The target was a TfoX/Sxy family DNA transformation protein from Actinospicaceae, possibly a single domain of it.

Target sequence: MGTVIHGLSIDRAVNIGPVLSARLRSVGIESLEQLKRQGALEVWQLIAEQTPPEECVHTLLALEGAIRATRWTAIDQAERDRLVAAAGLDG

Starting nanobody, numbered sequentially along the chain: QVQLVESGGGLVQTGGSLRLSCAASGRTDSTHAYGWFRQAPGKEREFVSSINLSVGVTFYANSVKGRFTISRDNAKNTVYLQMNSLKAEDTAVYYCAARPRGAGYLRNPESYLYWGQGTQVTVSS

Predicted starting complex, target first:
């Protein structure tokens, strides 16, 4: 029996498909509450270190969108640029 | 500012065990991970193990998987490294380090802002 998950299960969050959900669970993120508590950048670094993504920017934005309960494409460009810079991906 | 003090090092025979401790003090509320690194003479400092404090996920260098276990005691602000089945190649100075949230990969020493003074581990045959 797995751990009881409080809050929305991560596989039901906006932007989170089966592949990303599995990566999140591999670093202990099983719910949206856990993702919100850690923040998109921290969680992205954990999964990128554990299972390097094919498209790092899209994964980071997907996580931030999930936190905001919105499609990642709705995050405005200024905020996307800030996240990309914080992750070291703007090169 | 975070202060880190390692202890538990020493001389041990091949196959033996040691438990390292890292006592953290100061402003630890911004620390989101602790790591253990080691440095043998003439070599670069290398990653050994790390633990994320919020979700508890751990990382290990391949050379220590199955032999070393990182753990923590939140009540004491202490992180441990249990080292079993020690080998001569484990001989090194072991350092504890603290990483703030979002500072990079847990395996990367540049992600860690605060470092202890180190404790010597010597494994003899």
């Amino acid at each position: 029996m797995g751990t009881v998950i409080h809050g929305l299960s991560i596989d039901r969050a906006v932007n989170i498909g089966p592949v990303l959900s599995a990566r999140l669970r591999s670093v202990g993120i099983e719910s949206l509450e856990q993702l919100k508590r850690q923040g998109a950048l921290e969680v992205w670094q954990l999964i990128a270190e554990q299972t390097p993504p094919e498209e790092c920017v899209h994964t980071l934005l997907a996580l931030e969108g999930a936190i905001r309960a919105t499609r990642w494409t709705a995050i405005d460009q200024a905020e996307r640029d800030r996240l990309v810079a914080a992750a070291g991906l703007d090169g | 500012q975070v202060q880190l003090v390692e202890s538990g090092g020493g001389l041990v025979q091949t196959g033996g065990s040691l438990r390292l401790s890292c006592a953290a003090s100061g402003r630890t509320d911004s620390t989101h991970a602790y790591g253990w690194f080691r440095q043998a003479p003439g070599k670069e400092r290398e990653f050994v193990s790390s633990i994320n404090l919020s979700v508890g996920v751990t990382f290990y260098a391949n050379s220590v998987k199955g032999r070393f276990t990182i753990s923590r005691d939140n009540a004491k602000n202490t992180v441990y490294l249990q080292m079993n089945s020690l080998k001569a190649e484990d001989t090194a100075v072991y350092y504890c380090a603290a990483r703030p949230r979002g500072a990079g990969y847990l395996r990367n020493p540049e992600s860690y802002l605060y470092w202890g003074q180190g404790t010597q581990v010597t494994v003899s045959s």

All structures and binding outcomes described here came from computational prediction, and none was measured.

## Step 1

With p.Val57Ala, p.Phe59His and p.Tyr105Arg, the binder was predicted to bind more loosely than the starting design. In CDR2, Val57 had rested against target Val27, and Phe59 against target Leu46, Glu49 and Gln50. In CDR3, Tyr105 had covered target Gln45, Ala48 and Glu49. The variant could not be placed reliably, so its contacts were unknown. Making three packing side chains smaller or more polar plausibly cost hydrophobic contact.

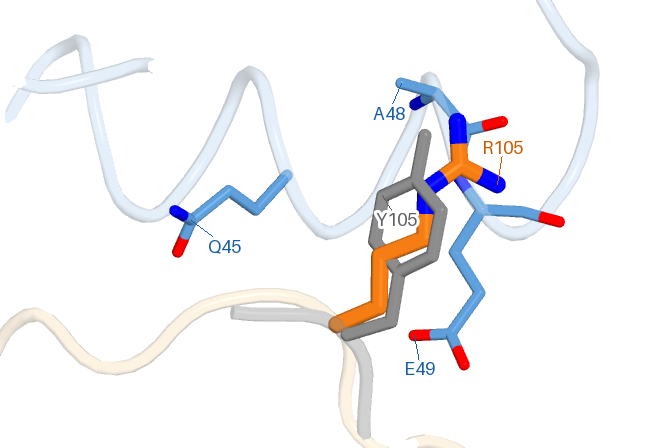
The edit p.Tyr105Arg overlaid on the earlier pose near target Gln45, Ala48 and Glu49, with the old side chain gray, the new one orange and target residues blue. The close-ups each come from a single predicted structure, whose polar contacts are dashed; the text goes by what most predictions agree on, which may be fewer bonds.

## Step 2

The predicted affinity conferred by p.Tyr105Leu and p.Arg107His trailed that of the starting design. Arg107, in CDR3, had held target Glu49 through packing, a backbone hydrogen bond and a salt bridge. Histidine is shorter and usually neutral, and leucine lacks tyrosine's broad ring, but without a trustworthy pose the cause remained open.

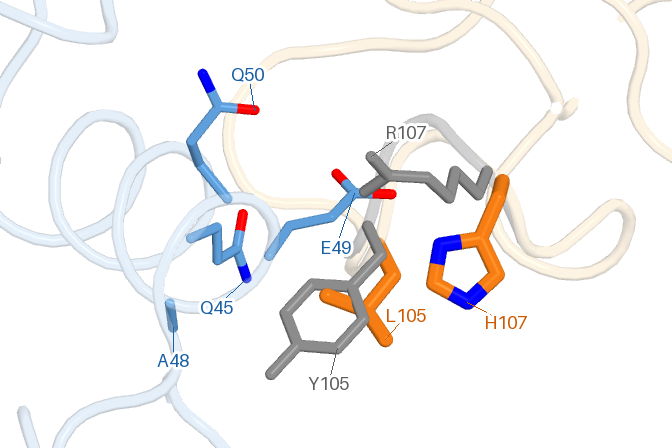
The edits p.Tyr105Leu and p.Arg107His overlaid on the earlier pose near target Gln45, Ala48, Glu49 and Gln50.

## Step 3

Next came p.Phe59Val, p.Leu106Ile and p.Arg107His, which diminished predicted binding. Leu106, in CDR3, had lain against target Leu46 while its backbone hydrogen-bonded to target Glu49. All three edits thus altered the binder's partners for that glutamate, perhaps too much at once. No dependable pose emerged, and the starting design stayed.

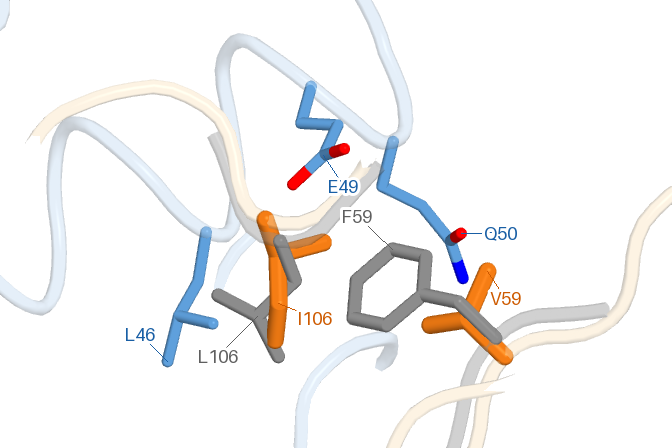
The edits p.Phe59Val and p.Leu106Ile overlaid on the earlier pose near target Leu46, Glu49 and Gln50.

## Step 4

Introduced into the binder, p.Val55Pro and p.Gly104Lys compromised the predicted affinity. Val55, in CDR2, had only grazed target Val27, Gly28, Ile29 and Gln38, while the backbone of Gly104, in CDR3, had hydrogen-bonded to target Gln45. The new pose was uncertain. Adding proline and removing glycine both restrict a backbone, so either loop may have been distorted.

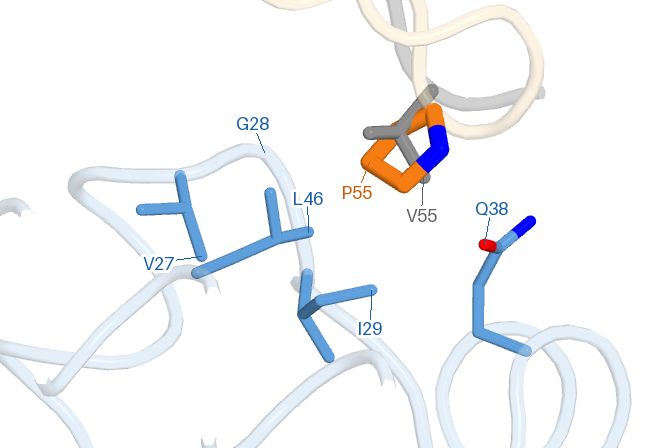
The edit p.Val55Pro overlaid on the earlier pose near target Val27, Gly28, Ile29 and Gln38.

## Step 5

The variant with p.His32Asn, p.Arg101Thr and p.Gly104Thr was predicted to be a looser binder than the starting design. His32, in CDR1, had scarcely reached target Gln38. Arg101, in CDR3, had hydrogen-bonded to that residue's backbone and packed against target Glu42. The model found no convincing placement. Threonine might have been too short at 101 or too constraining at 104.

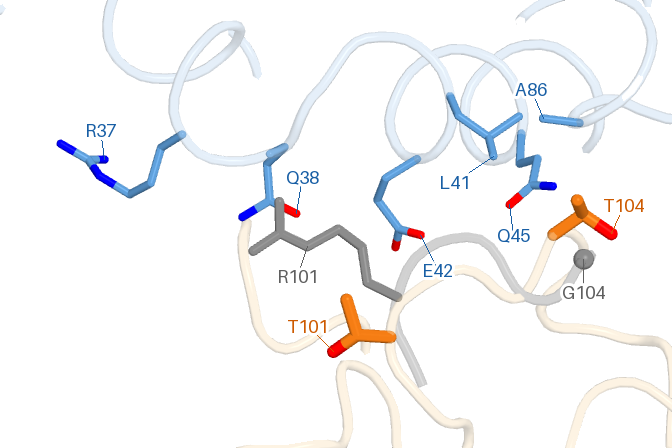
The edits p.Arg101Thr and p.Gly104Thr overlaid on the earlier pose near target Gln38, Glu42 and Gln45.

## Step 6

The predicted affinity conferred by p.His32Ser and p.Asn52His exceeded that of the starting design. Ser32 gained a hydrogen bond to target Glu42. In CDR2, His52 kept asparagine's bond to the same glutamate and added packing against target Leu46, a contact that binder Phe59 lost. Binder Arg101 also gained a hydrogen bond to target Gln38.

A carboxylate can accept several hydrogen bonds, and histidine can supply one while covering a nonpolar neighbour, which may explain the gain. Both edits were carried forward.

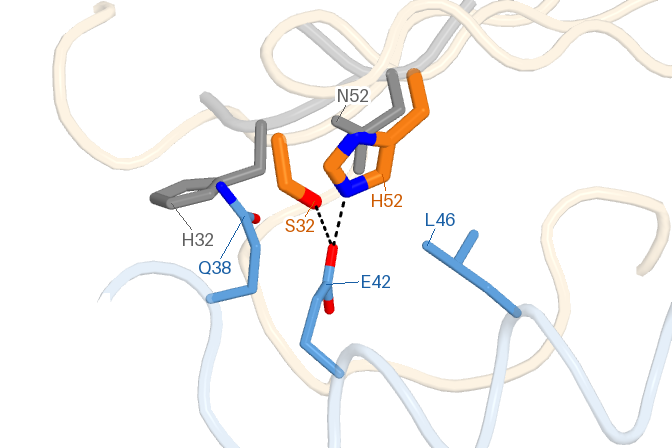
The edits p.Asn52His and p.His32Ser with target Gln38, Glu42 and Leu46.

## Step 7

Here p.Phe59Asn and p.Leu106Ile were examined, and predicted binding fell far below that of the best design so far. Phe59 had still covered target Glu49 and Gln50, and Leu106 had contacted target Leu46 and Glu49. No reliable pose remained. Small, polar asparagine seemed a poor substitute for an aromatic ring, although its effect could not be separated from isoleucine's.

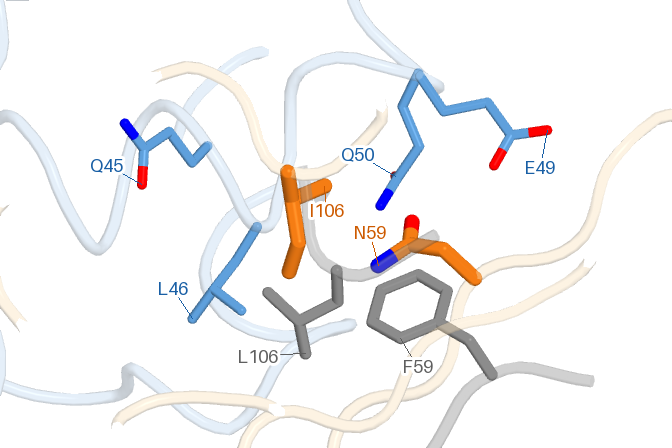
The edits p.Phe59Asn and p.Leu106Ile with target Gln45, Leu46, Glu49 and Gln50.

## Step 8

Together, p.Leu106Ile and p.Arg107Tyr severely compromised the predicted affinity. Both original residues had made backbone hydrogen bonds to target Glu49, and Arg107 had added packing and a salt bridge. Tyrosine removed the charge, while isoleucine branches closer to the backbone than leucine. The combination may have unsettled this stretch of CDR3, though the pose was too uncertain to tell.

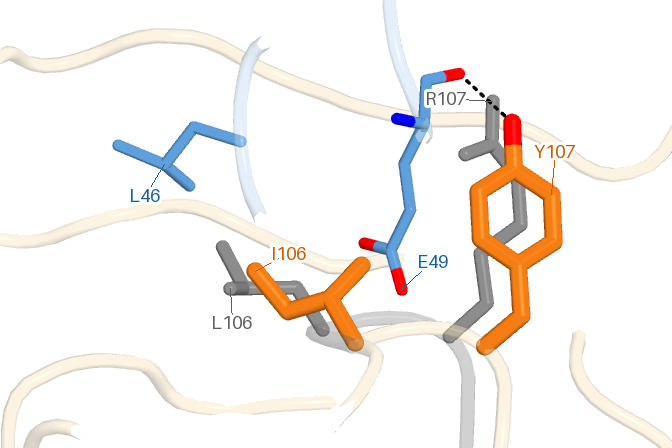
The edits p.Leu106Ile and p.Arg107Tyr with target Leu46 and Glu49.

## Step 9

With p.Ser32His, p.Ala103Arg and p.Asn108Tyr, predicted binding was about on par with the best design so far. The restored His32 only brushed target Gln38 and Glu42, giving up serine's hydrogen bond. In CDR3, Arg103 skimmed target Gln45 as alanine had, and position 108 still had no stable partner.

Hydrogen bonds from binder Arg101 to target Gln38 and from binder Gly102 to target Gln45 also disappeared. The contacts did not explain why these losses cost so little. The edits were not kept.

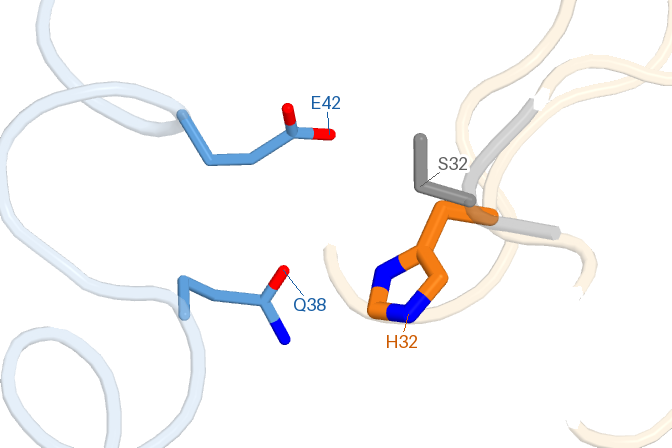
The edit p.Ser32His with target Gln38 and Glu42.

## Step 10

The predicted affinity conferred by p.Val55Ile, p.Arg101His and p.Gly102Asp surpassed that of the best design so far. Valine had by then packed against target Val27 and Gln38. The larger Ile55 kept the latter contact and traded the former for target loop residues Gly28 and Ile29. His101 hydrogen-bonded to the backbone of target Gln38 and packed against both it and Glu42.

In CDR3, Asp102 preserved glycine's backbone bonds to target Glu42 and Gln45, added a bond to the Glu42 backbone and touched target Leu41. These additions may have outweighed the repulsion between Asp102 and target Glu42. All three edits were carried forward, with their individual shares unknown.

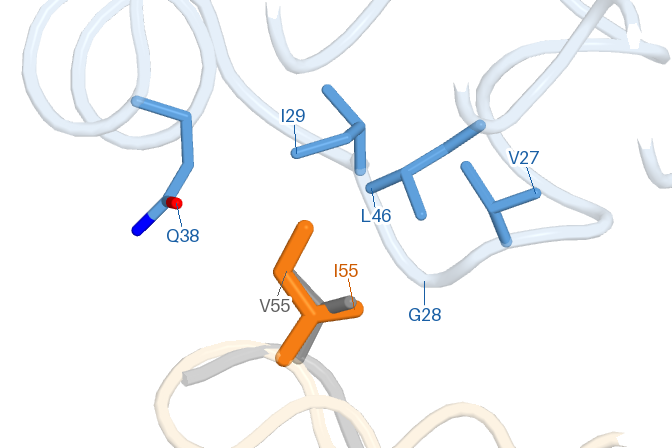
The edit p.Val55Ile with target Val27, Gly28, Ile29 and Gln38.

## Step 11

This step examined p.Phe59Met and p.Tyr105Asp, which sharply diminished predicted binding. Phe59 had packed against target Glu49 and Gln50, and Tyr105 against target Ala48 and Glu49. The variant had no credible pose. Both rings were gone, and aspartate brought negative charge to a position beside a target glutamate, which was probably unfavorable.

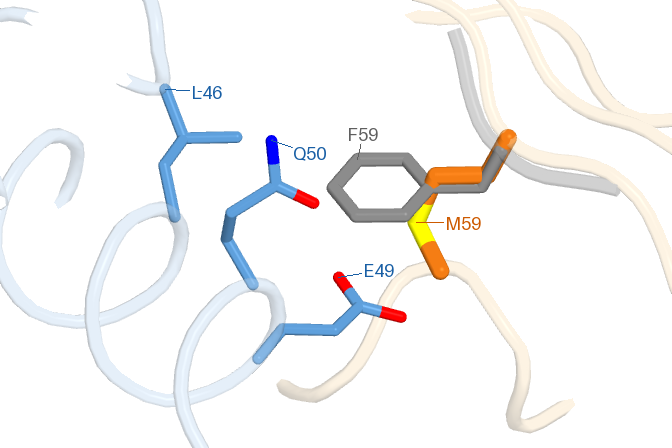
The edit p.Phe59Met overlaid on the earlier pose near target Leu46, Glu49 and Gln50.

## Step 12

Introducing p.Gly104Tyr and p.Leu106Phe left the predicted affinity far below that of the best design so far. Both positions had brought the binder's backbone within hydrogen-bonding distance of a target helix, at Gln45 and Glu49 respectively. Two bulky rings may have prevented that close approach, but the model offered no firm placement to confirm it.

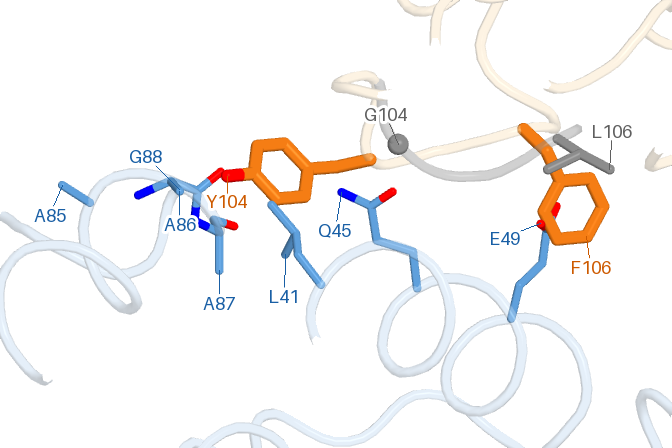
The edits p.Leu106Phe and p.Gly104Tyr overlaid on the earlier pose near target Leu41, Gln45 and Glu49.

## Step 13

The variant with p.Ser54Asp and p.Tyr105His was predicted to bind far more loosely than the best design so far. In CDR2, Asp54 kept serine's hydrogen bond to target Gln38, packed against it and formed a salt bridge with target Arg37. His105 left target Ala48 and Glu49 to pack and hydrogen-bond with target Glu55. Binder Phe59 regained target Leu46, and the backbone of binder Ala103 bonded to target Gln45.

However, binder Ser32 lost its bond to target Glu42, and binder His101 lost its hold on target Gln38. The new polar contacts, which must compete with water, apparently did not repay these losses.

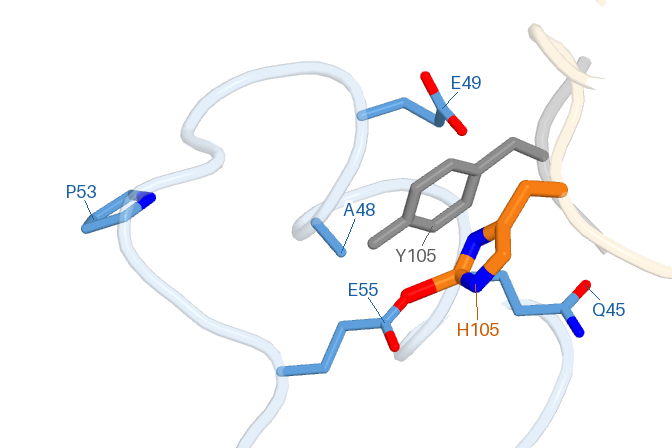
The edit p.Tyr105His with target Gln45, Ala48, Glu49 and Glu55.

## Step 14

The predicted affinity conferred by p.His101Arg, p.Tyr105Leu and p.Arg107His exceeded that of the best design so far, and all three were kept. The restored Arg101 retained the bond to the target Gln38 backbone and the packing against target Glu42. Leu105 covered target Gln45 and Ala48, where tyrosine had covered Ala48 and Glu49. His107 replaced the salt bridge to target Glu49 with a hydrogen bond, keeping the packing and backbone bond.

Binder Phe59 gained packing against target Leu46, and binder Leu106 against target Glu49, suggesting a snugger fit. The same Leu105 and His107 had lowered predicted binding in step 2, also alongside Arg101. Their value therefore seemed to depend on the intervening edits at 32, 52, 55 and 102.

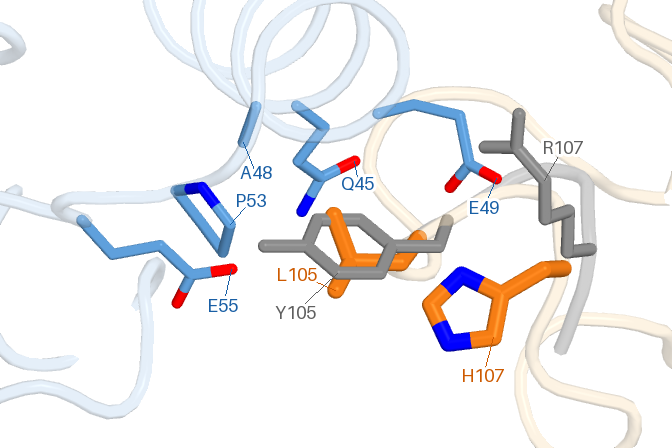
The edits p.Tyr105Leu and p.Arg107His with target Gln45, Ala48, Glu49 and Glu55.

## Step 15

Next, p.His52Asp and p.Leu105Tyr were examined, and they greatly diminished predicted binding. His52 had hydrogen-bonded to target Glu42 and covered target Leu46, while Leu105 had covered target Gln45 and Ala48. No secure pose was found. Since tyrosine had occupied 105 in well-placed earlier designs, the likelier cause was Asp52, which exchanged a hydrogen-bond donor for a charge that would repel target Glu42.

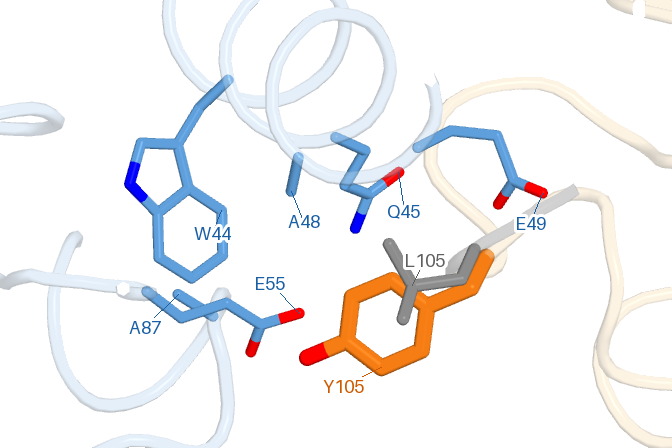
The edit p.Leu105Tyr overlaid on the earlier pose near target Gln45, Ala48 and Glu49.

## Step 16

Introduced together, p.Asp102Gly, p.Leu105Tyr and p.Leu106Val lowered the predicted affinity relative to the best design so far. Gly102 kept the backbone bonds to target Glu42 and Gln45 but lost aspartate's additional contacts. Tyr105 covered the same target residues as leucine. The shorter Val106 still held target Glu49 but no longer reached target Leu46. That lost hydrophobic contact may have contributed, despite a new hydrogen bond from binder Arg101 to target Gln38.

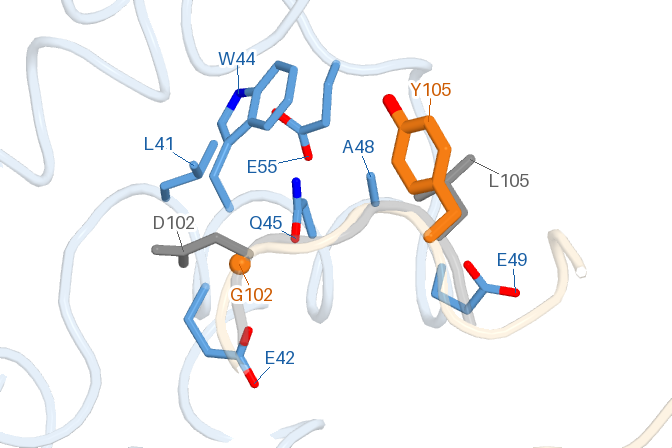
The edits p.Leu105Tyr and p.Asp102Gly with target Leu41, Glu42, Gln45 and Ala48.

## Step 17

With p.Asp102Gly, p.Ala103Arg and p.Leu106Ile, predicted binding roughly matched the best design so far, which was retained. Gly102 again kept its backbone bonds, and Arg103 only grazed target Gln45. Ile106 lost leucine's hold on target Glu49 and merely brushed target Gln45 and Leu46. Binder Phe59 moved from target Glu49 and Gln50 to Val27, binder His107 lost its backbone bond to target Glu49, and binder Arg101 gained a bond to target Gln38.

The contacts did not account for the unchanged outcome, which suggested that neither Asp102 nor Leu106 was indispensable.

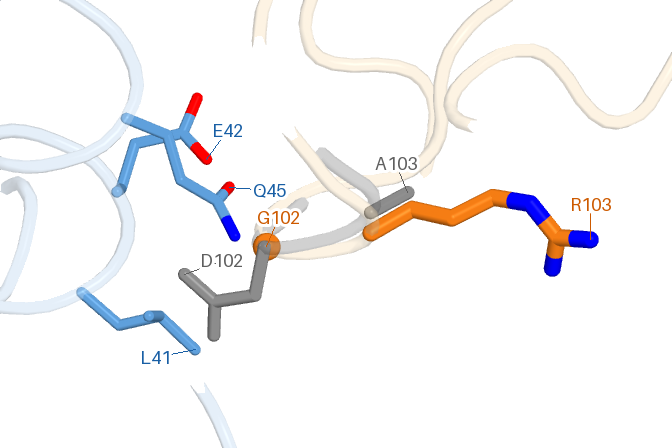
The edits p.Asp102Gly and p.Ala103Arg with target Leu41, Glu42 and Gln45.

## What the predictions favored

The best design overall came from step 14 and carried p.His32Ser, p.Asn52His, p.Val55Ile, p.Gly102Asp, p.Tyr105Leu and p.Arg107His. It was predicted to bind far better than the starting design, with moderate confidence in its interface.

Final sequence: QVQLVESGGGLVQTGGSLRLSCAASGRTDSTSAYGWFRQAPGKEREFVSSIHLSIGVTFYANSVKGRFTISRDNAKNTVYLQMNSLKAEDTAVYYCAARPRDAGLLHNPESYLYWGQGTQVTVSS

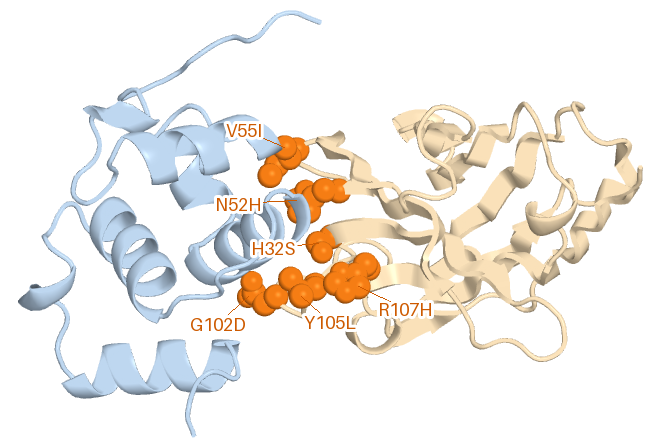
The final complex, with the target pale blue, the binder pale orange and side chains that differ from the start shown as orange spheres.

The predictions favored hydrogen-bond donors along the target's helical surface from Gln38 to Glu49. Target Glu42 was met by binder Ser32, His52 and the unedited Arg99, which formed a salt bridge with it and also bonded to target Gln45. Binder Ser54 and Arg101 held target Gln38, and His107 held target Glu49. The CDR3 backbone added bonds at 102, 104 and 106, with glycine preferred at 104.

Around these bonds, the predictions favored nonpolar packing: binder Ile55 and Val57 against target Val27 to Ile29, Leu105 against target Gln45 and Ala48, and Phe59 and Leu106 against target Leu46 and Glu49. Binder positions 103 and 108 appeared tolerant.

The changes to avoid were replacing binder Phe59 or Gly104 and placing aspartate at binder positions 52, 54 or 105, although Asp102 was accommodated. Because every step combined edits, these preferences remained inferences, and an edit disfavored in one design could still be favored in another.